# Mutating a minibinder against a UPF0102 protein

The target is UPF0102 protein ACD_3C00223G0004, from an uncultured bacterium.

Target sequence: MDANKRRIWDSWEVIAISYLQNKWMKILETNHTIKWGEIDIIGKSGDITVFIEVKLRNSLKFWIPEAAFTKAKKRHLLRSIQYYCKKKNLNLWCIRADFISITNENWEYKIIHHENIEMN

Starting binder sequence: MKSKPVTIYLRVTREDNTTIVYFRVEADDEEEAEKALEKLIKNGLIFAIIAIAIPLAENGGDGKIIIEQ

This is the structural model for those sequences.
Amino acid sequence: MDANKRRIWDSWEVIAISYLQNKWMKILETNHTIKWGEIDIIGKSGDITVFIEVKLRNSLKFWIPEAAFTKAKKRHLLRSIQYYCKKKNLNLWCIRADFISITNENWEYKIIHHENIEMN
Amino acid sequence: MKSKPVTIYLRVTREDNTTIVYFRVEADDEEEAEKALEKLIKNGLIFAIIAIAIPLAENGGDGKIIIEQ
């Protein structure tokens, strides 16, 4: 299939990681996959484990805010996070979920970082 | 072989729990913009741009960065 598409996705993931590292986040894992889904980035900010979902969009639709992160997708992410926390014996009071949206329109690029999104 | 300079217009805002980093790569067309972006990523220059942009945007800053190639 299209190796160029895979390379472009890798580039956008690098941008998200670079952004997070410049905000002093330590990156623990990327593309963590479990039976029910995957977590795009797992990082650590101080004592807080941060689960980050990254969405790439080539759309002109600016009004798709973090709410375009559907209830179904939030539920799947929450399940993946809970499973990870159980496996790693993490304190559920010391975690949070973030959302990063990267959009591209007419050579304009926007990185939107929503910290501590509500998972329910 | 000498590449064109790349101009990046940058704006960073922060409101509540949301940070927006907006940047635009100035180029002749979409293919040139994509090529310029790939080059920035490959050369690690995007890290430097973000590192410069974040402190500038404490109160909602704009910037213009010219990268000679």

All structures and outcomes here are computed predictions, not measurements, and real binding may differ.

1. What do the binder mutations R14M and Y22W do? Prediction: they are severely damaging. In the starting design, Arg14 on strand 1 forms a salt bridge with target Glu115, despite lying near the like charge of target Lys23. Tyr22 on strand 2 hydrogen-bonds to target Glu108. The variant cannot be placed reliably on the target, perhaps because it gives up both the charge and the hydroxyl.

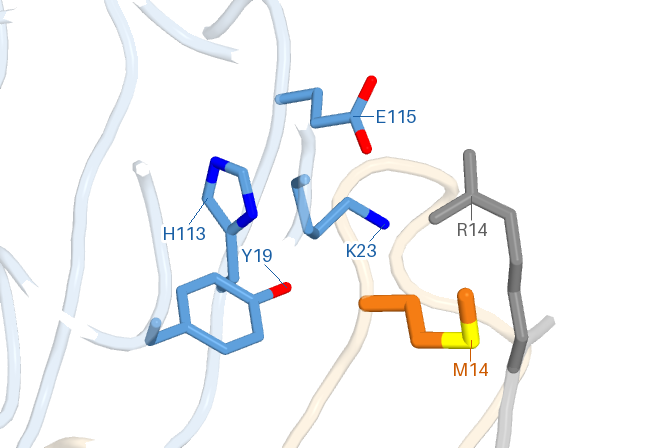
R14M overlaid on the earlier pose, with the old side chain gray, the new one orange, and target Tyr19, Lys23, His113 and Glu115 blue. Throughout, dashed lines are the polar contacts of just the one model drawn; a bond that most other predictions lack is treated as absent in the text.

2. How do Y22T and V25I, both on strand 2, compare with the start? Prediction: the pair scores above it and becomes the running best. Thr22 trades tyrosine's hydrogen bond for packing against target Glu108 and Lys110. Ile25 still touches target Tyr109 but lacks valine's backbone hydrogen bond to target Trp107. Elsewhere, binder Phe47 and Ile50 gain contact with target Ile15. Threonine's branched side chain suits a strand, which may help, though neither mutation is tested alone.

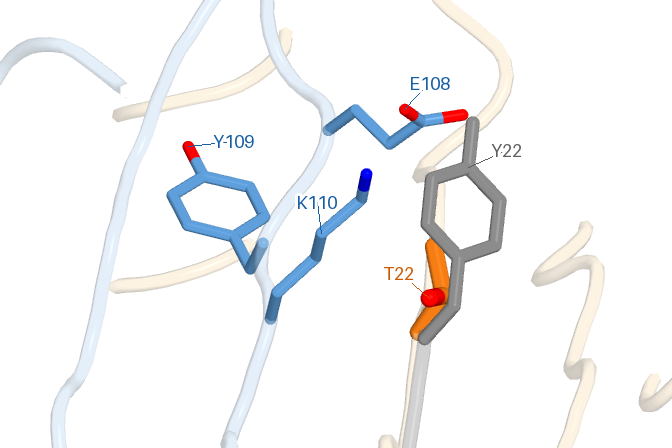
Y22T with target Glu108, Tyr109 and Lys110.

3. What happens when helix 2 takes A51R and I54V? Prediction: binding is far less likely than for the running best. Binder Ala51 only grazes target Asn22, while Ile54 rests against target Tyr19, Asn22 and Lys23. A long, charged arginine may be awkward in alanine's small space, but the model offers no dependable arrangement in which to check this.

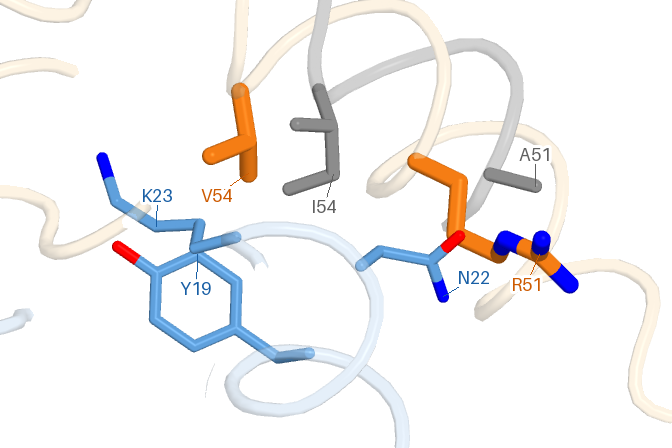
I54V and A51R overlaid on the earlier pose, near target Tyr19, Asn22 and Lys23.

4. What about F47D and A53G on the same helix? Prediction: the variant scores far below the running best. Binder Phe47 covers Val14, Ile15 and Ser18 on the target's helix, whereas binder Ala53 makes no lasting contact. Aspartate removes that nonpolar cover, and glycine can loosen a helix. With the variant's placement uncertain, either or both could be responsible.

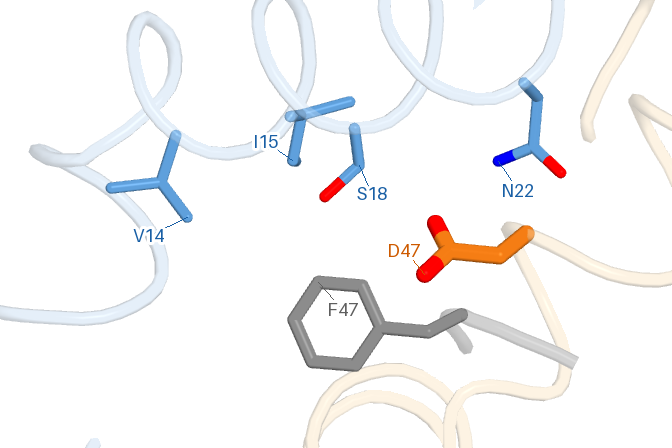
F47D with target Val14, Ile15, Ser18 and Asn22.

5. How does strand 2 respond to I20E and T22I? Prediction: modelled affinity is much lower. In the running best, Ile20 lies against target Lys110 and Ile112, and Thr22 against target Glu108 and Lys110. Glutamate could in principle pair with the lysine, yet no convincing complex emerges. A charge beside the target's isoleucine may be costly, as may losing a hydroxyl between two charged residues.

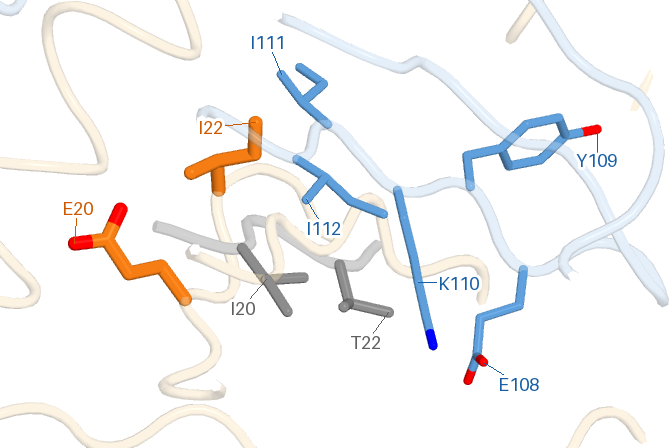
I20E and T22I overlaid on the earlier pose, along target Glu108 to Ile112.

6. Where do V21M and F47Y leave the design? Prediction: far below the running best. Binder Val21 touches target Tyr19 and shares a backbone hydrogen bond with target Ile111, linking strand 2 to both the target's helix and its strand. Methionine is longer and more flexible, while tyrosine adds a hydroxyl to the ring facing that helix. Either might disturb the fit, but the new contacts are too uncertain to read.

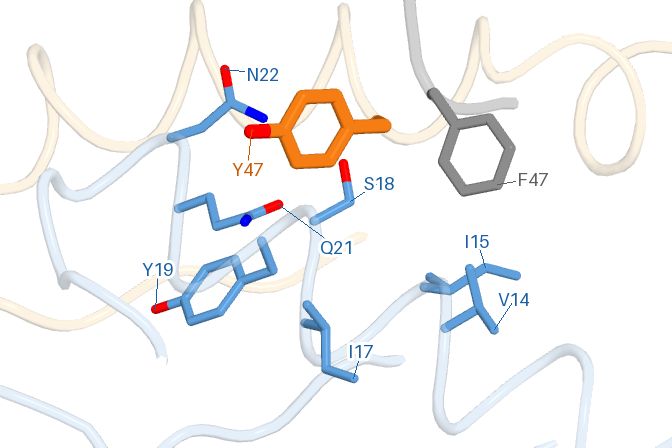
F47Y overlaid on the earlier pose, near target Val14, Ile15, Ser18 and Asn22.

7. Do E30D and L37F on helix 1 make a difference? Prediction: they are tolerated, with about the same result, and are not kept. Asp30 retains contact with target Trp107 and adds a hydrogen bond to it. The larger Phe37 reaches target Ile8 as well as leucine's partners, Trp12 and Tyr109. Binder Ile41 meanwhile loses target Ile15, which may offset the gains.

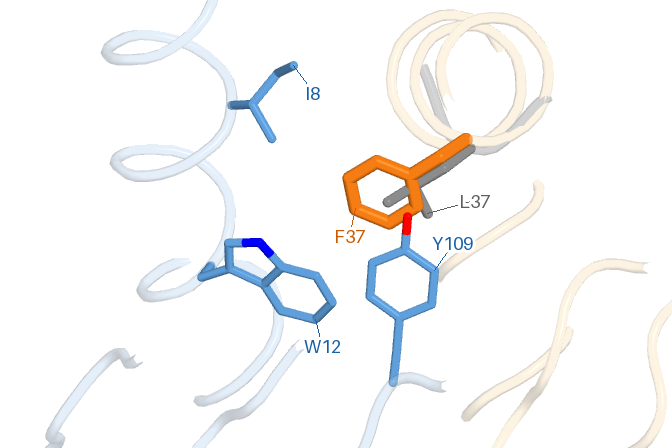
L37F with target Ile8, Trp12 and Tyr109.

8. What follows from R14F with E34Q? Prediction: the design is much less likely to bind. Glu34 on helix 1 scarcely reaches target Tyr109, whereas binder Arg14 supplies the salt bridge to target Glu115, which phenylalanine cannot make. As in trial 1, the model fails to settle on a complex. This suggests that the charge matters, although each replacement comes with a second mutation.

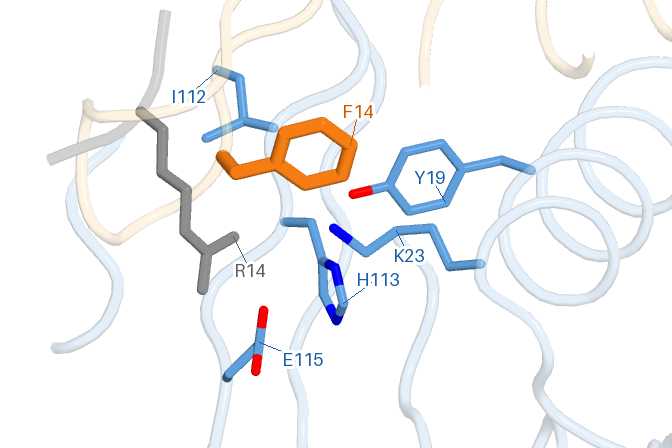
R14F overlaid on the earlier pose, near target Tyr19, Lys23 and Glu115.

9. How do two aromatic substitutions, I25H and I54W, fare? Prediction: together they are very damaging. Binder Ile25 contacts target Tyr109, and binder Ile54 meets target Tyr19, Asn22 and Lys23. Histidine brings polarity to the first site and tryptophan considerable bulk to the second. Both sites may prefer compact aliphatic groups, though there is no trustworthy structure of this complex.

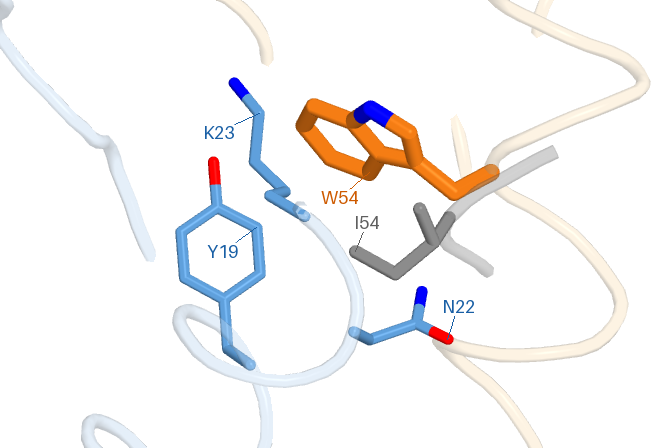
I54W with target Tyr19, Asn22 and Lys23.

10. What if I54V is paired with I50M on helix 2? Prediction: expected affinity is higher, making this the running best. Where Ile50 touches target Ile15 and Tyr19, the flexible Met50 reaches target Ser18, Tyr19, Asn22 and Ile111. The smaller Val54 keeps isoleucine's partners, and binder Phe47 shifts from target Val14 toward Gln21 and Asn22. Methionine's reach plausibly helps. Since valine is acceptable here, suspicion for trial 3 falls more on A51R.

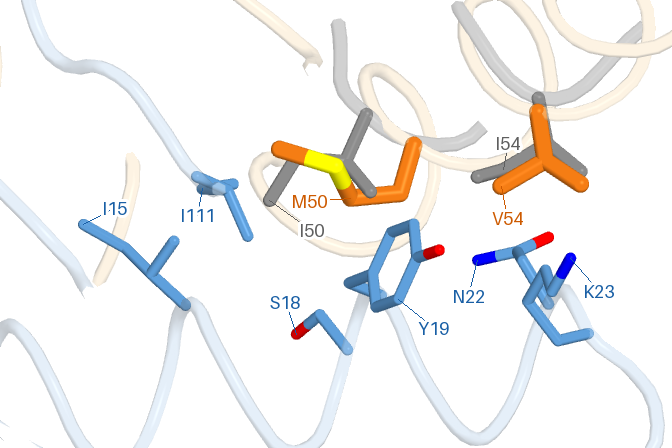
I50M and I54V with target Ile15, Ser18, Tyr19, Asn22, Lys23 and Ile111.

11. What is the effect of I41V with A51R? Prediction: the pair scores far below the new running best. Ile41 on helix 1 leans on target Ser11 and Val14, and binder Ala51 now has a backbone hydrogen bond to target Asn22. Valine shortens one side chain while arginine greatly lengthens the other. The variant has no clear binding position, so the cause stays open.

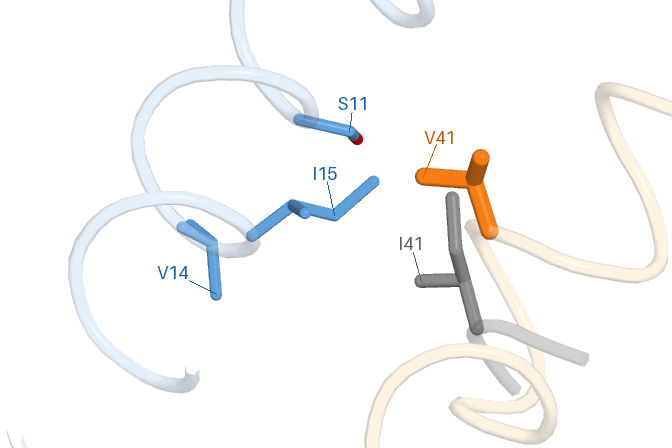
I41V with target Ser11, Val14 and Ile15.

12. How does the binder take I20T and A48E? Prediction: its computed affinity is far lower. Threonine offers less nonpolar surface than Ile20 to target Lys110 and Ile112. Ala48 on helix 2 has no regular target partner, so a glutamate there might act through the binder's own fold. The modelled complex is too doubtful to separate these possibilities.

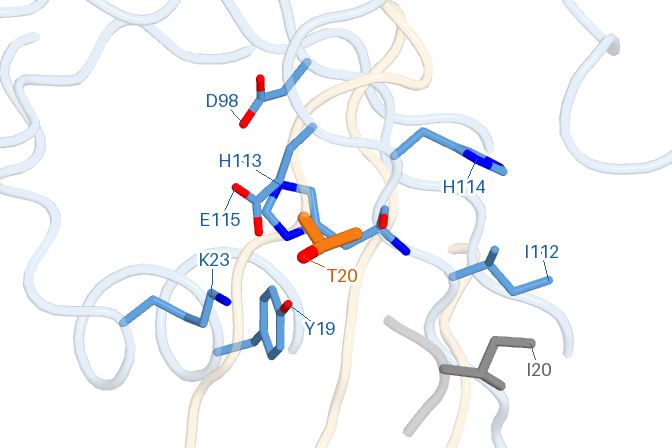
I20T overlaid on the earlier pose, with target residues including Ile112, His113 and His114.

13. And if I20T comes with A51R instead? Prediction: the combination is damaging, though less so than the previous pair. Thr20 keeps target Lys110 but loses Ile112. Arg51 lies against target Asn22 and Trp24 without alanine's backbone hydrogen bond. Nearby, binder Ile46 and Phe47 lose target Ser18 and Gln21 respectively, suggesting that helix 2 sits less snugly.

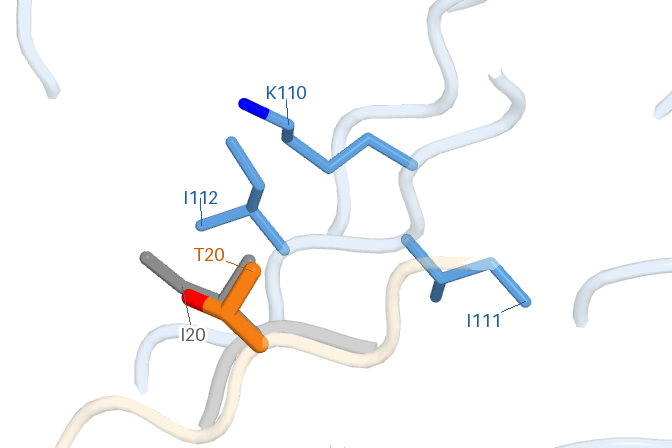
I20T with target Lys110, Ile111 and Ile112.

14. What do two serines, V21S and M50S, bring? Prediction: binding becomes far less likely. Binder Val21 and Met50 both press against target Tyr19 and Ile111, forming a nonpolar cluster between the chains. Small, polar serines would probably leave that space poorly filled, which could explain why no credible complex forms in the model.

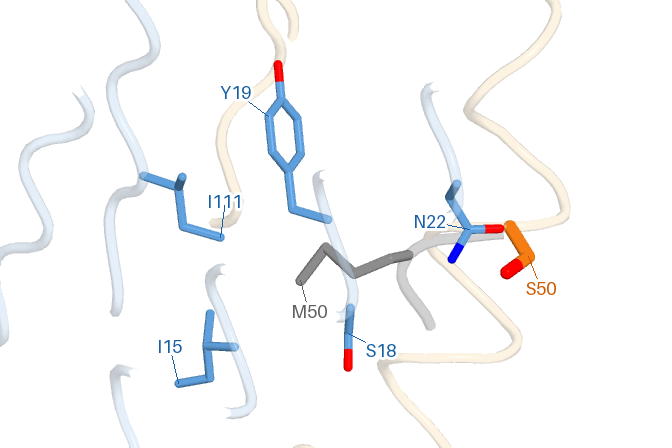
M50S overlaid on the earlier pose, near target Ile15, Ser18, Tyr19, Asn22 and Ile111.

15. How do R24K on strand 2 and D29S in the following loop compare? Prediction: they score about level with the running best, which stays in place. Lys24 preserves arginine's positive charge and its contact with target Glu108. Ser29, like the aspartate it replaces, only brushes target Trp107. A conservative swap and a peripheral one seem to leave the important chemistry intact.

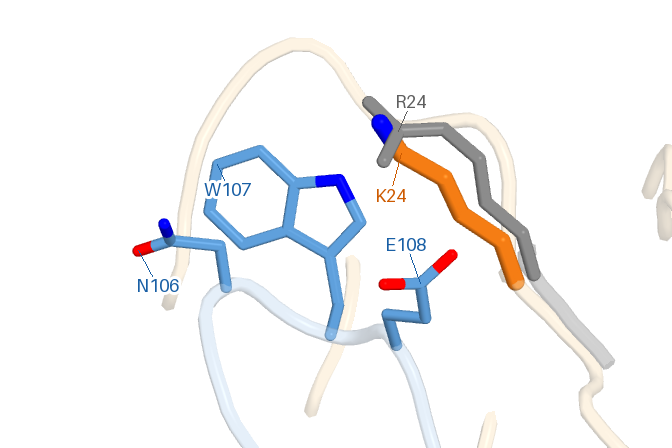
R24K with target Asn106, Trp107 and Glu108.

16. What comes of combining I20T and F47D? Prediction: the design is more likely to bind and becomes the running best. Thr20 again holds target Lys110 and lets go of Ile112. Asp47 replaces phenylalanine's contacts with target Ser18, Gln21 and Asn22 with a hydrogen bond to Ser18, and binder Arg24 gains a salt bridge to target Glu108. The ring being replaced has more polar neighbors than in trial 4, which may suit aspartate. The earlier losses with these mutations could therefore reflect their companions or their surroundings.

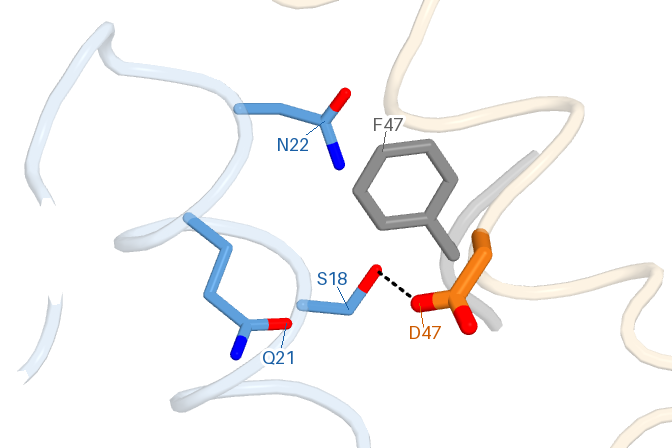
F47D with target Ser18, Gln21 and Asn22.

17. What do E30D and K64R change? Prediction: they are tolerated but roughly neutral, and neither is carried forward. The shorter Asp30 exchanges packing against target Trp107 for a hydrogen bond to it, while binder Met50 loses target Ile15. Position 64, on strand 3, has no consistent target contact as either lysine or arginine.

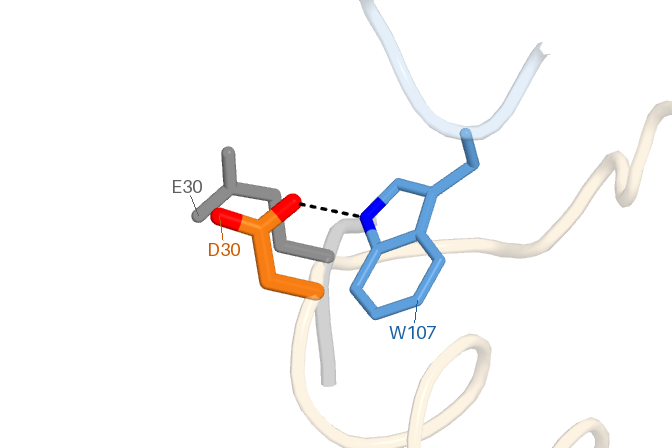
E30D with target Trp107.

The best design overall comes from trial 16. It carries I20T, Y22T, V25I, F47D, I50M and I54V, scores far above the start, and has a confidently predicted interface.

Final binder sequence: MKSKPVTIYLRVTREDNTTTVTFRIEADDEEEAEKALEKLIKNGLIDAIMAIAVPLAENGGDGKIIIEQ

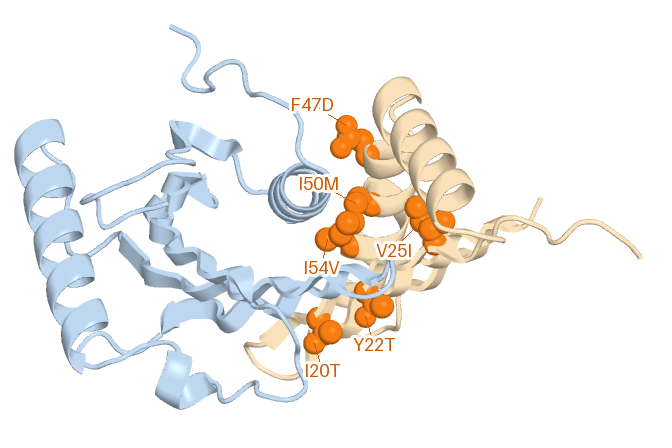
The final complex, with the target pale blue, the binder pale orange, and side chains that differ from the start as orange spheres.

The predictions favor a binder that pairs a strand with the target's, using backbone hydrogen bonds from binder positions 17, 19, 21, 23 and 25 to the stretch from target Glu115 back to Trp107. Threonine suits binder positions 20 and 22, with branched hydrophobic residues at 21 and 25. Positive charges at binder positions 14 and 24 meet target Glu115 and Glu108, while helix 1 rests against target Trp107 and accepts either acidic residue at 30.

Against the target's helix, the model favors a flexible hydrophobic side chain at binder position 50, a compact one at 54 and, in that setting, aspartate at 47 to accept a hydrogen bond from target Ser18. It disfavors binders that lose Arg14, put serine at 21 and 50, or introduce Glu20, Arg51 or Trp54. Each of these warnings comes from paired mutations, and a substitution that is damaging in one combination can belong to an advantageous one.